# Working through a minibinder for a VOC domain protein

The starting design is a 66-residue minibinder with three helices, and its target is a VOC domain-containing protein. Every structure and binding outcome here comes from computation, not from measurement.

Target: MPVDGRSHIRLARPSRDLAVAERFWADGLGLSVLWRAAGGSEPGEHDLLMLGWPDADWHLELVTEAAHPVEPRPTEEDLLVIYVDGPVPDDLVARLEAHGGRRVESPNPYWNEWGVTLEDPDGYRLVLCRRGWSNR

Starting design: SSEEWYEDNYGPPTPKAIAKNLRLTIEPDGEELREAIEAGDPERASLVINRLSNALRILAAKAAGL

The two are predicted to dock like this:
């Protein structure tokens, strides 16, 4: 199958400031910086920051282009959910808030009961869910 | 060129692209680390060291796969 459950997922989003976003996702959450690029001399060549874990089948890519900035426009229902399968540590939430995050209420009561929702510096929502998940 | 830029950053790793990525990693993190040390901020220095070490390990693994 050309696309299947082994296909790698890249989630790409515009960011207002890659250094500010890096604090939240790397220093706050603990993602690794997987790759960086500086915009070149050509239009459309972005500054980019790839974040994730090297053994995962996904990564987050944040991009900015100073000449043609794209404003982040997440809705409160655009979520990245990470299933912790255990208590969400209070010190992790505090660390995310110390690195540019803001704890918010979810419009879906499920995430308020079973998780913690934080906005990153661009308004993108991360949910840390204390349950586990498997598609199996 | 745009083609070269895309191949360097979205194509398979090459020695040239990895070396460039190494510079882009070391220079800003090295500067932030130096600033944290000069400011007497050991908590910030530890975060930067951890982040830099992880990024270097990832680039080293890519280089070993060449």

The binder sits over a target strand that includes Val33, Leu34, Trp35, Arg36 and Ala37. Its first helix reaches the loop around target Glu45, its second lies along target Trp35 and Arg36, and its third runs from target Glu22 and Asp27 to Leu34 and Trp35. Each variant is made from the best design so far, the incumbent, and compared with it. Substitutions always refer to the binder.

1. The substitutions are Trp5Phe, Arg44Trp and Leu47Glu. In helix 1, Trp5 rests on target Ala37, Glu45, His46 and Leu48 and hydrogen-bonds to the Ala38 backbone. In helix 3, Arg44 forms a salt bridge with target Asp27 but lies near Arg23, while Leu47 grazes Asp27 and His99. As a result of these changes, predicted affinity rises, and all three carry forward. Phe5 fills much the same site without the hydrogen bond, Trp44 has no lasting contact, and Glu47 hydrogen-bonds to target His99 despite the nearby Asp27. Binder Tyr6 also gains bonds to target His46. Relieved repulsion from Arg23 may help, but no single substitution can take the credit.

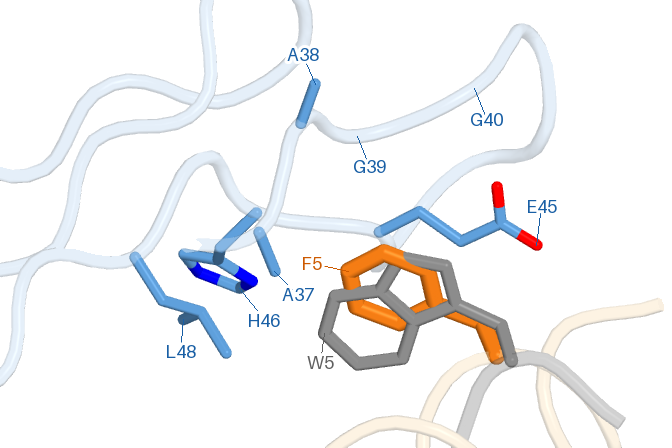
Trp5Phe beside target Ala37, Glu45 and Leu48, with the old side chain gray, the new one orange and target residues blue. These views use one predicted model apiece and draw its polar contacts as dashes; a bond that most other predictions lack is treated as absent in the text.

2. Next come Ser1Ala, Tyr6Trp and Ile58Trp. Ser1 brushes target Glu42 and Glu45, Tyr6 hydrogen-bonds to target Gly44 and His46, and Ile58, in helix 3, sits against target Leu34 and Pro54. Together they sharply weaken predicted affinity. The variant has no reliable docked position, so there are no new contacts to read. Either tryptophan could be too bulky for its site.

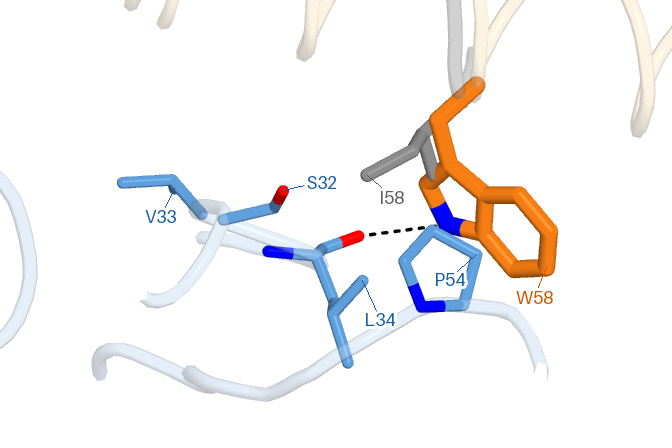
Ile58Trp near target Leu34 and Pro54.

3. Phe5Thr and Asn9Tyr both alter helix 1. Phe5 covers target Ala37, Ala38, Gly39, Glu45 and Leu48, and Asn9 hydrogen-bonds to target Trp35. This variant is dropped, with much worse predicted binding. Thr5 holds no steady contact. Tyr9 reaches target Ala37, His46 and Leu48 but gives up the Trp35 bond, and binder Ser2 loses its backbone bonds to the target loop. Moving the aromatic ring one turn along the helix apparently cannot replace the original pairing.

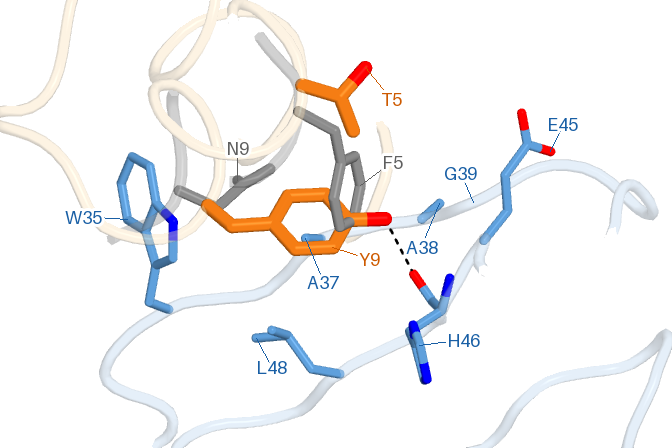
Asn9Tyr and Phe5Thr among target Trp35, Ala37, His46 and Leu48.

4. Pro28Tyr changes a helix 2 residue that has no lasting contact with the target. Predicted affinity is higher than the incumbent's, and Tyr28 stays. The new ring lies against target Arg36, a plausible partner because aromatic faces pair well with arginine's flat, charged end. Removing a proline may also steady the helix.

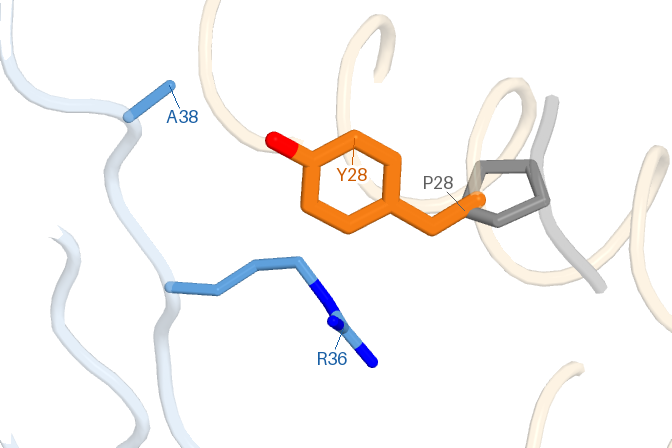
Pro28Tyr beside target Arg36 and Ala38.

5. Asn21Gln is paired with Asn50Asp. Asn21, in helix 2, touches target Trp35 and hydrogen-bonds to the Arg36 backbone, while Asn50, in helix 3, makes no steady contact. With these substitutions, affinity is expected to decrease, and neither is kept. Gln21 preserves both interactions and adds packing on target Arg36, and Asp50 stays out of contact. Binder Arg51 now lies near the like-charged Arg36, a possible cost, though the contacts offer no clear explanation.

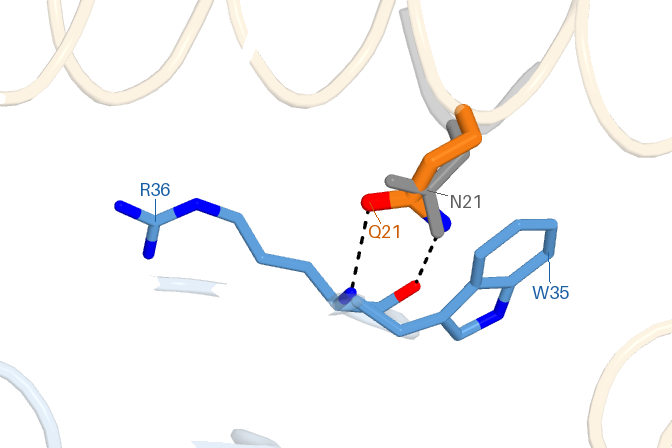
Asn21Gln beside target Trp35 and Arg36.

6. Tyr6Gln and Tyr10Arg replace two rings in helix 1. Tyr6 engages target Gly44, Glu45 and His46. Tyr10 lies on target Arg10, Leu48, Met50 and Glu61 and hydrogen-bonds to that glutamate. As a result, much predicted affinity is lost. Gln6 keeps only a bond to the target Gly44 backbone. The binder's new Arg10 forms a salt bridge with Glu61, but loses the ring's packing and sits near the target's own Arg10. One ion pair seems poor payment for two aromatic surfaces.

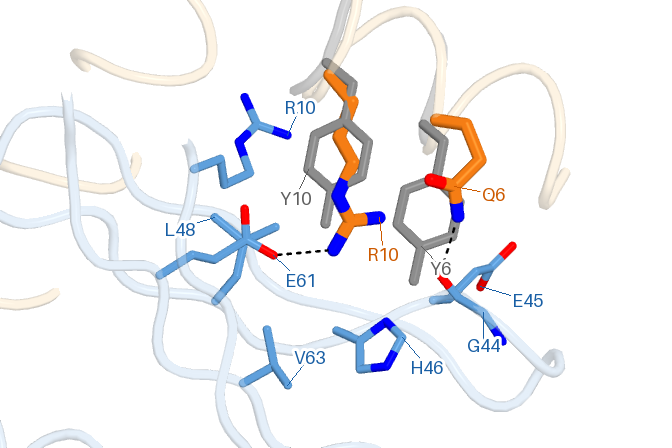
Tyr10Arg and Tyr6Gln with target Arg10, Gly44, His46 and Glu61.

7. Ala17Leu and Glu32Gly fall in helix 2. Ala17 rests on target Trp35, and Glu32 forms a salt bridge with target Arg23 while lying near Asp27. The pair weakens modelled affinity and is set aside. Leu17, although larger, only skims Trp35, and Gly32 loses the salt bridge. The leucine may fit poorly, and glycine tends to loosen a helix.

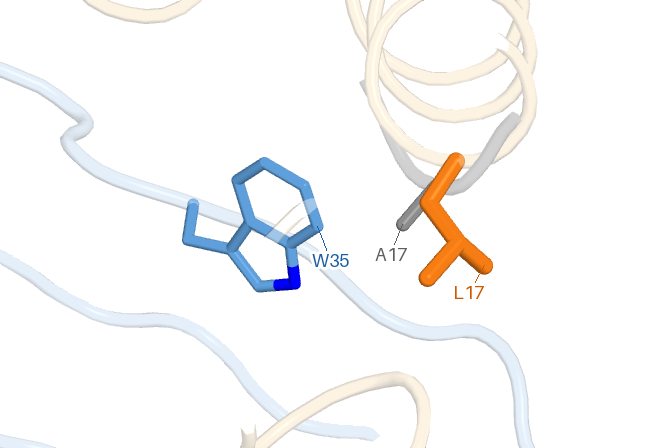
Ala17Leu next to target Trp35.

8. Ser2Asn, Tyr10Arg and Arg51Ala go in together. Ser2 hydrogen-bonds to target Glu42, Pro43 and Glu45, and Tyr10 covers the patch around target Leu48 and Glu61. Arg51, in helix 3, forms salt bridges with target Glu22 and Asp27 and touches Ala26 and Val33. The variant is discarded, with far worse predicted binding and no dependable pose. Disturbing three well-connected sites may simply remove too much support.

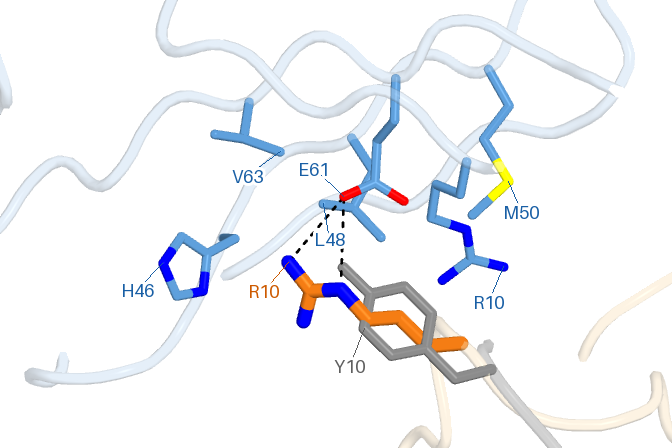
Tyr10Arg near target Arg10, Leu48, Met50 and Glu61.

9. Asn21Gln is tried alone, at the position that touches target Trp35 and bonds to the Arg36 backbone. Predicted affinity is lower than the incumbent's. Gln21 again adds packing on target Arg36, but binder Arg51 again ends up near that arginine, and binder Leu24 loses target Ala38. In this setting, the extra methylene may nudge its neighbours out of place.

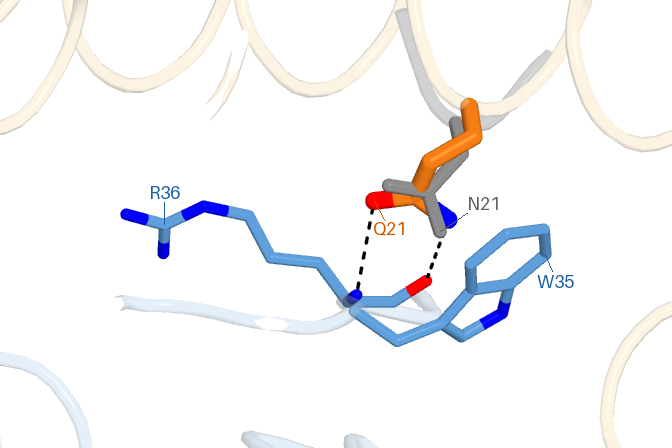
Asn21Gln with target Trp35 and Arg36.

10. Glu32Leu and Arg51Lys alter the salt bridges from Glu32 to target Arg23 and from Arg51 to target Glu22 and Asp27. With both in place, affinity is expected to fall steeply. Leu32 makes no steady contact. Lys51 keeps both bridges, but loses target Ala26 and lies near Arg36, and binder Tyr6 loses its bonds to target His46. Lysine may be an incomplete stand-in for arginine's broad head, or the missing glutamate may matter more.

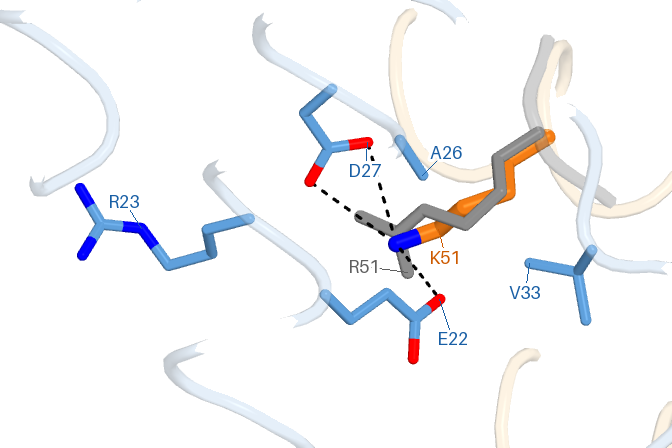
Arg51Lys among target Glu22, Ala26, Asp27 and Val33.

11. Thr25Trp enlarges a helix 2 residue that only grazes target Arg36. As a result, predicted affinity drops heavily. Trp25 does pack against target Val33 and Arg36, but binder Arg51 now lies near both target Arg23 and Arg36. The indole may crowd this charged region, so added contact need not mean a better fit.

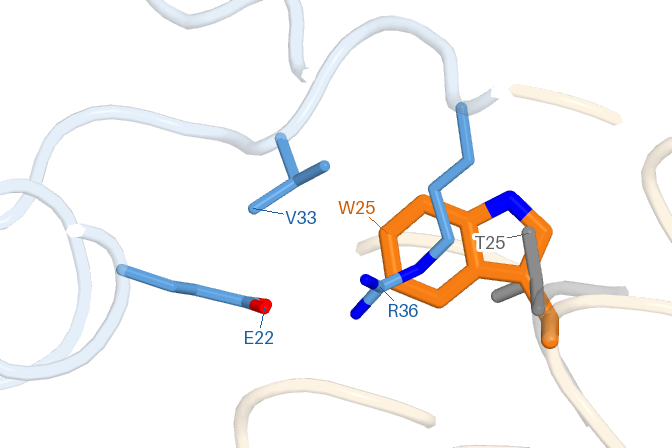
Thr25Trp near target Glu22, Val33 and Arg36.

12. Ser1Asn comes with Asp29Tyr. Ser1 brushes target Glu42 and Glu45, and Asp29, in helix 2, sits near the like-charged target Glu22. The pair improves predicted affinity and becomes the incumbent. Asn1 only skims Glu45, whereas Tyr29 both packs against Glu22 and hydrogen-bonds to it. Trading repulsion for a hydrogen bond is the likelier explanation, though the two changes are not separated here.

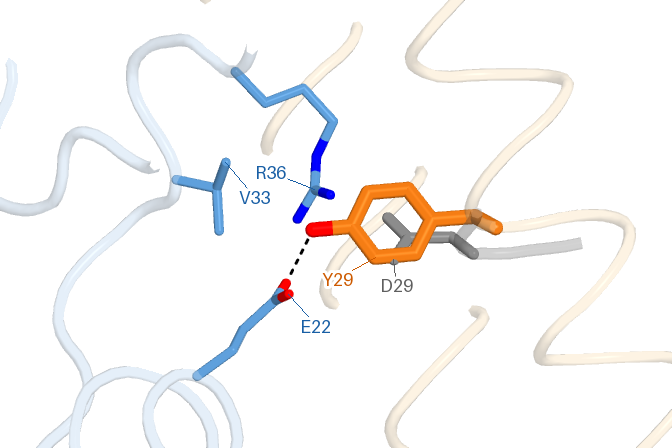
Asp29Tyr near target Glu22, Val33 and Arg36.

13. Asn1Ser restores the original first residue, and Leu52Phe changes helix 3. Asn1 lightly touches target Glu45, and Leu52 has no lasting target contact. The prediction shows no real gain or loss, so the incumbent stands. Ser1 grazes target Glu42 and Glu45, and Phe52 stays off the interface. This supports Tyr29 as the source of the previous gain.

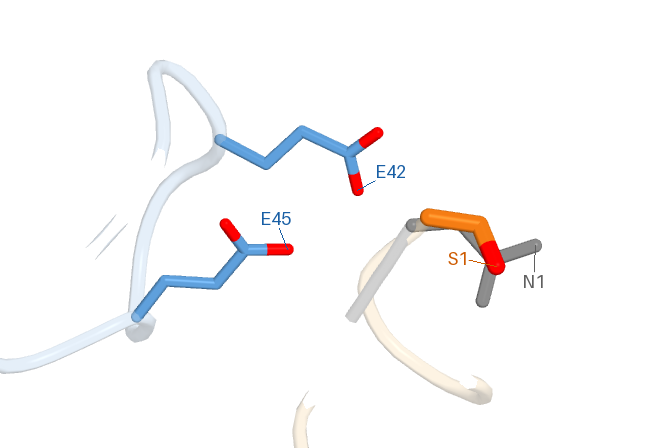
Asn1Ser beside target Glu42 and Glu45.

14. Tyr28Phe, Tyr29Phe and Arg51Leu remove two hydroxyls and a charge. Tyr28 rests on target Arg36, Tyr29 bonds to target Glu22, and Arg51 bridges target Glu22 and Asp27. Predicted affinity is lower than the incumbent's. Phe28 still meets Arg36, but Phe29 shifts to target Val33, and Leu51 touches Ala26 and Asp27 without any salt bridge. Leaving those acidic residues without their polar partners probably accounts for the loss.

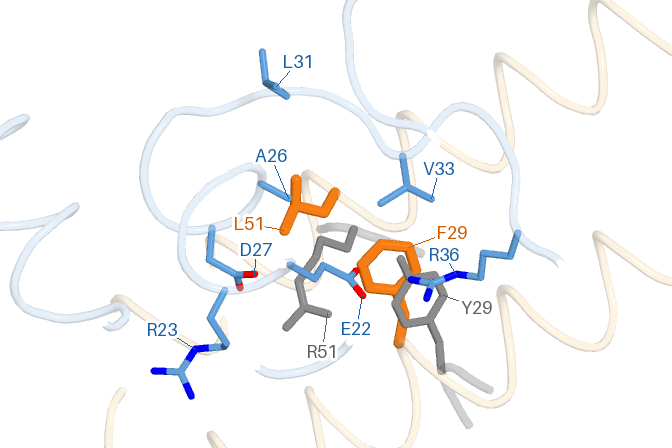
Arg51Leu and Tyr29Phe around target Glu22, Ala26, Asp27 and Val33.

15. Asn9Gly and Tyr28Asn shrink the residues that hydrogen-bond to target Trp35 and lie on target Arg36, respectively. With this pair, affinity is expected to decrease sharply. Gly9 loses the bond, and binder Ser2 lets go of target Glu45. Asn28 still touches Arg36, but without a ring. A looser first helix and the smaller surface at position 28 could both contribute.

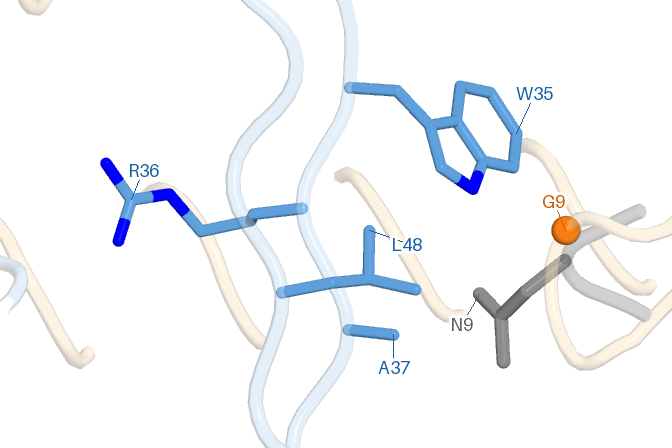
Asn9Gly near target Trp35, Ala37 and Leu48.

16. Tyr6Ile, Asn21Gln and Leu52Phe are combined. Tyr6 now bonds only to the target Gly44 backbone, Asn21 meets target Trp35 and Arg36, and Leu52 makes no steady contact. Predicted affinity is neither gained nor lost to any clear degree, and none is adopted. Ile6 and Phe52 hold no lasting contacts, while Gln21 adds its usual packing on Arg36. Tyr6 looks replaceable here, and the earlier cost of Gln21 either depends on context or is offset in a way the contacts do not reveal.

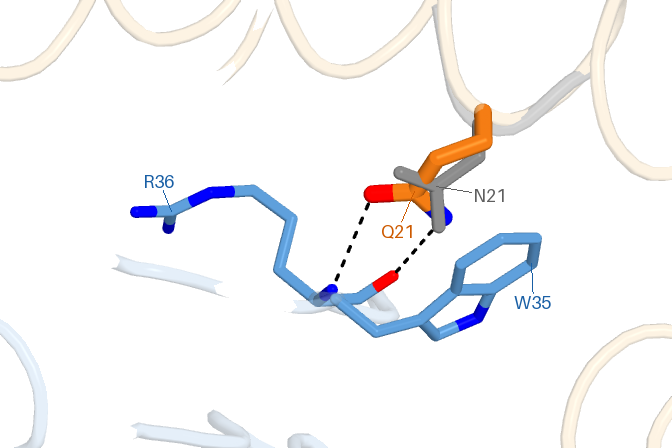
Asn21Gln against target Trp35 and Arg36.

17. Ser2Ala is paired with Ala55Arg. Ser2 bonds to target Glu45 through both backbone and side chain, and Ala55, in helix 3, grazes target Val33. These substitutions greatly weaken predicted affinity. Ala2 keeps only the backbone bond. Arg55 reaches target Val33 and Trp35 and bonds to the Leu34 backbone, but binder Ile18 and Leu24 lose contacts along that strand. The long arginine may prop helix 2 away, adding to the loss of the serine hydroxyl.

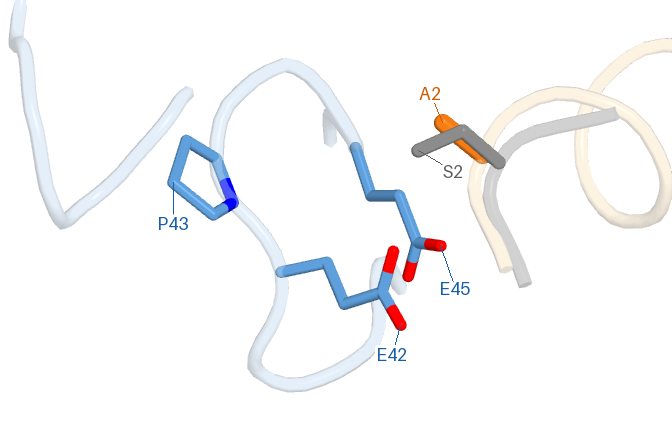
Ser2Ala beside target Glu42, Pro43 and Glu45.

The best design overall is variant 12, carrying Ser1Asn, Trp5Phe, Pro28Tyr, Asp29Tyr, Arg44Trp and Leu47Glu. It is predicted to bind far better than the starting design, with a confidently modelled interface.

Final design: NSEEFYEDNYGPPTPKAIAKNLRLTIEYYGEELREAIEAGDPEWASEVINRLSNALRILAAKAAGL

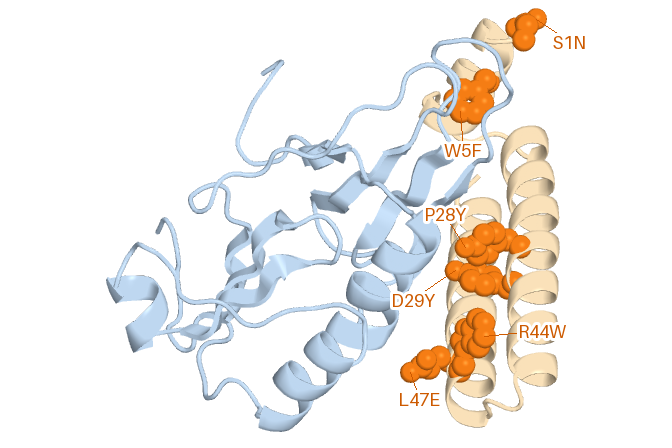
The whole final complex, with the target pale blue, the binder pale orange and side chains that differ from the start as orange spheres.

The predictions favor a binder that surrounds target Trp35, using Ile18, Leu59 and the long chain of Lys62 for packing and short amides at positions 9 and 21 for hydrogen bonds to that strand. Binder Leu24 and Ile58 add nonpolar cover on either side. In helix 1, they favor serine at 2 for target Glu45, phenylalanine at 5 over target Ala37, and tyrosine at 10 across target Leu48, Met50 and Glu61. Positions 1, 6 and 52 appear more forgiving.

On the charged side, the predictions favor an aromatic ring at 28 against target Arg36, which is the one gain traced to a single substitution. They also favor tyrosine at 29 and arginine at 51 to satisfy target Glu22 and Asp27. In the final model, binder Trp44 rests on target Arg23, and binder Glu47 bonds to both Arg23 and His99.

The clearest thing to avoid is tryptophan at 25. With less certainty, since they were changed in combination, the predictions also disfavor bulk at 17, 55 and 58, arginine at 10, an acid at 29, glycine within the helices and loss of the glutamate at 32.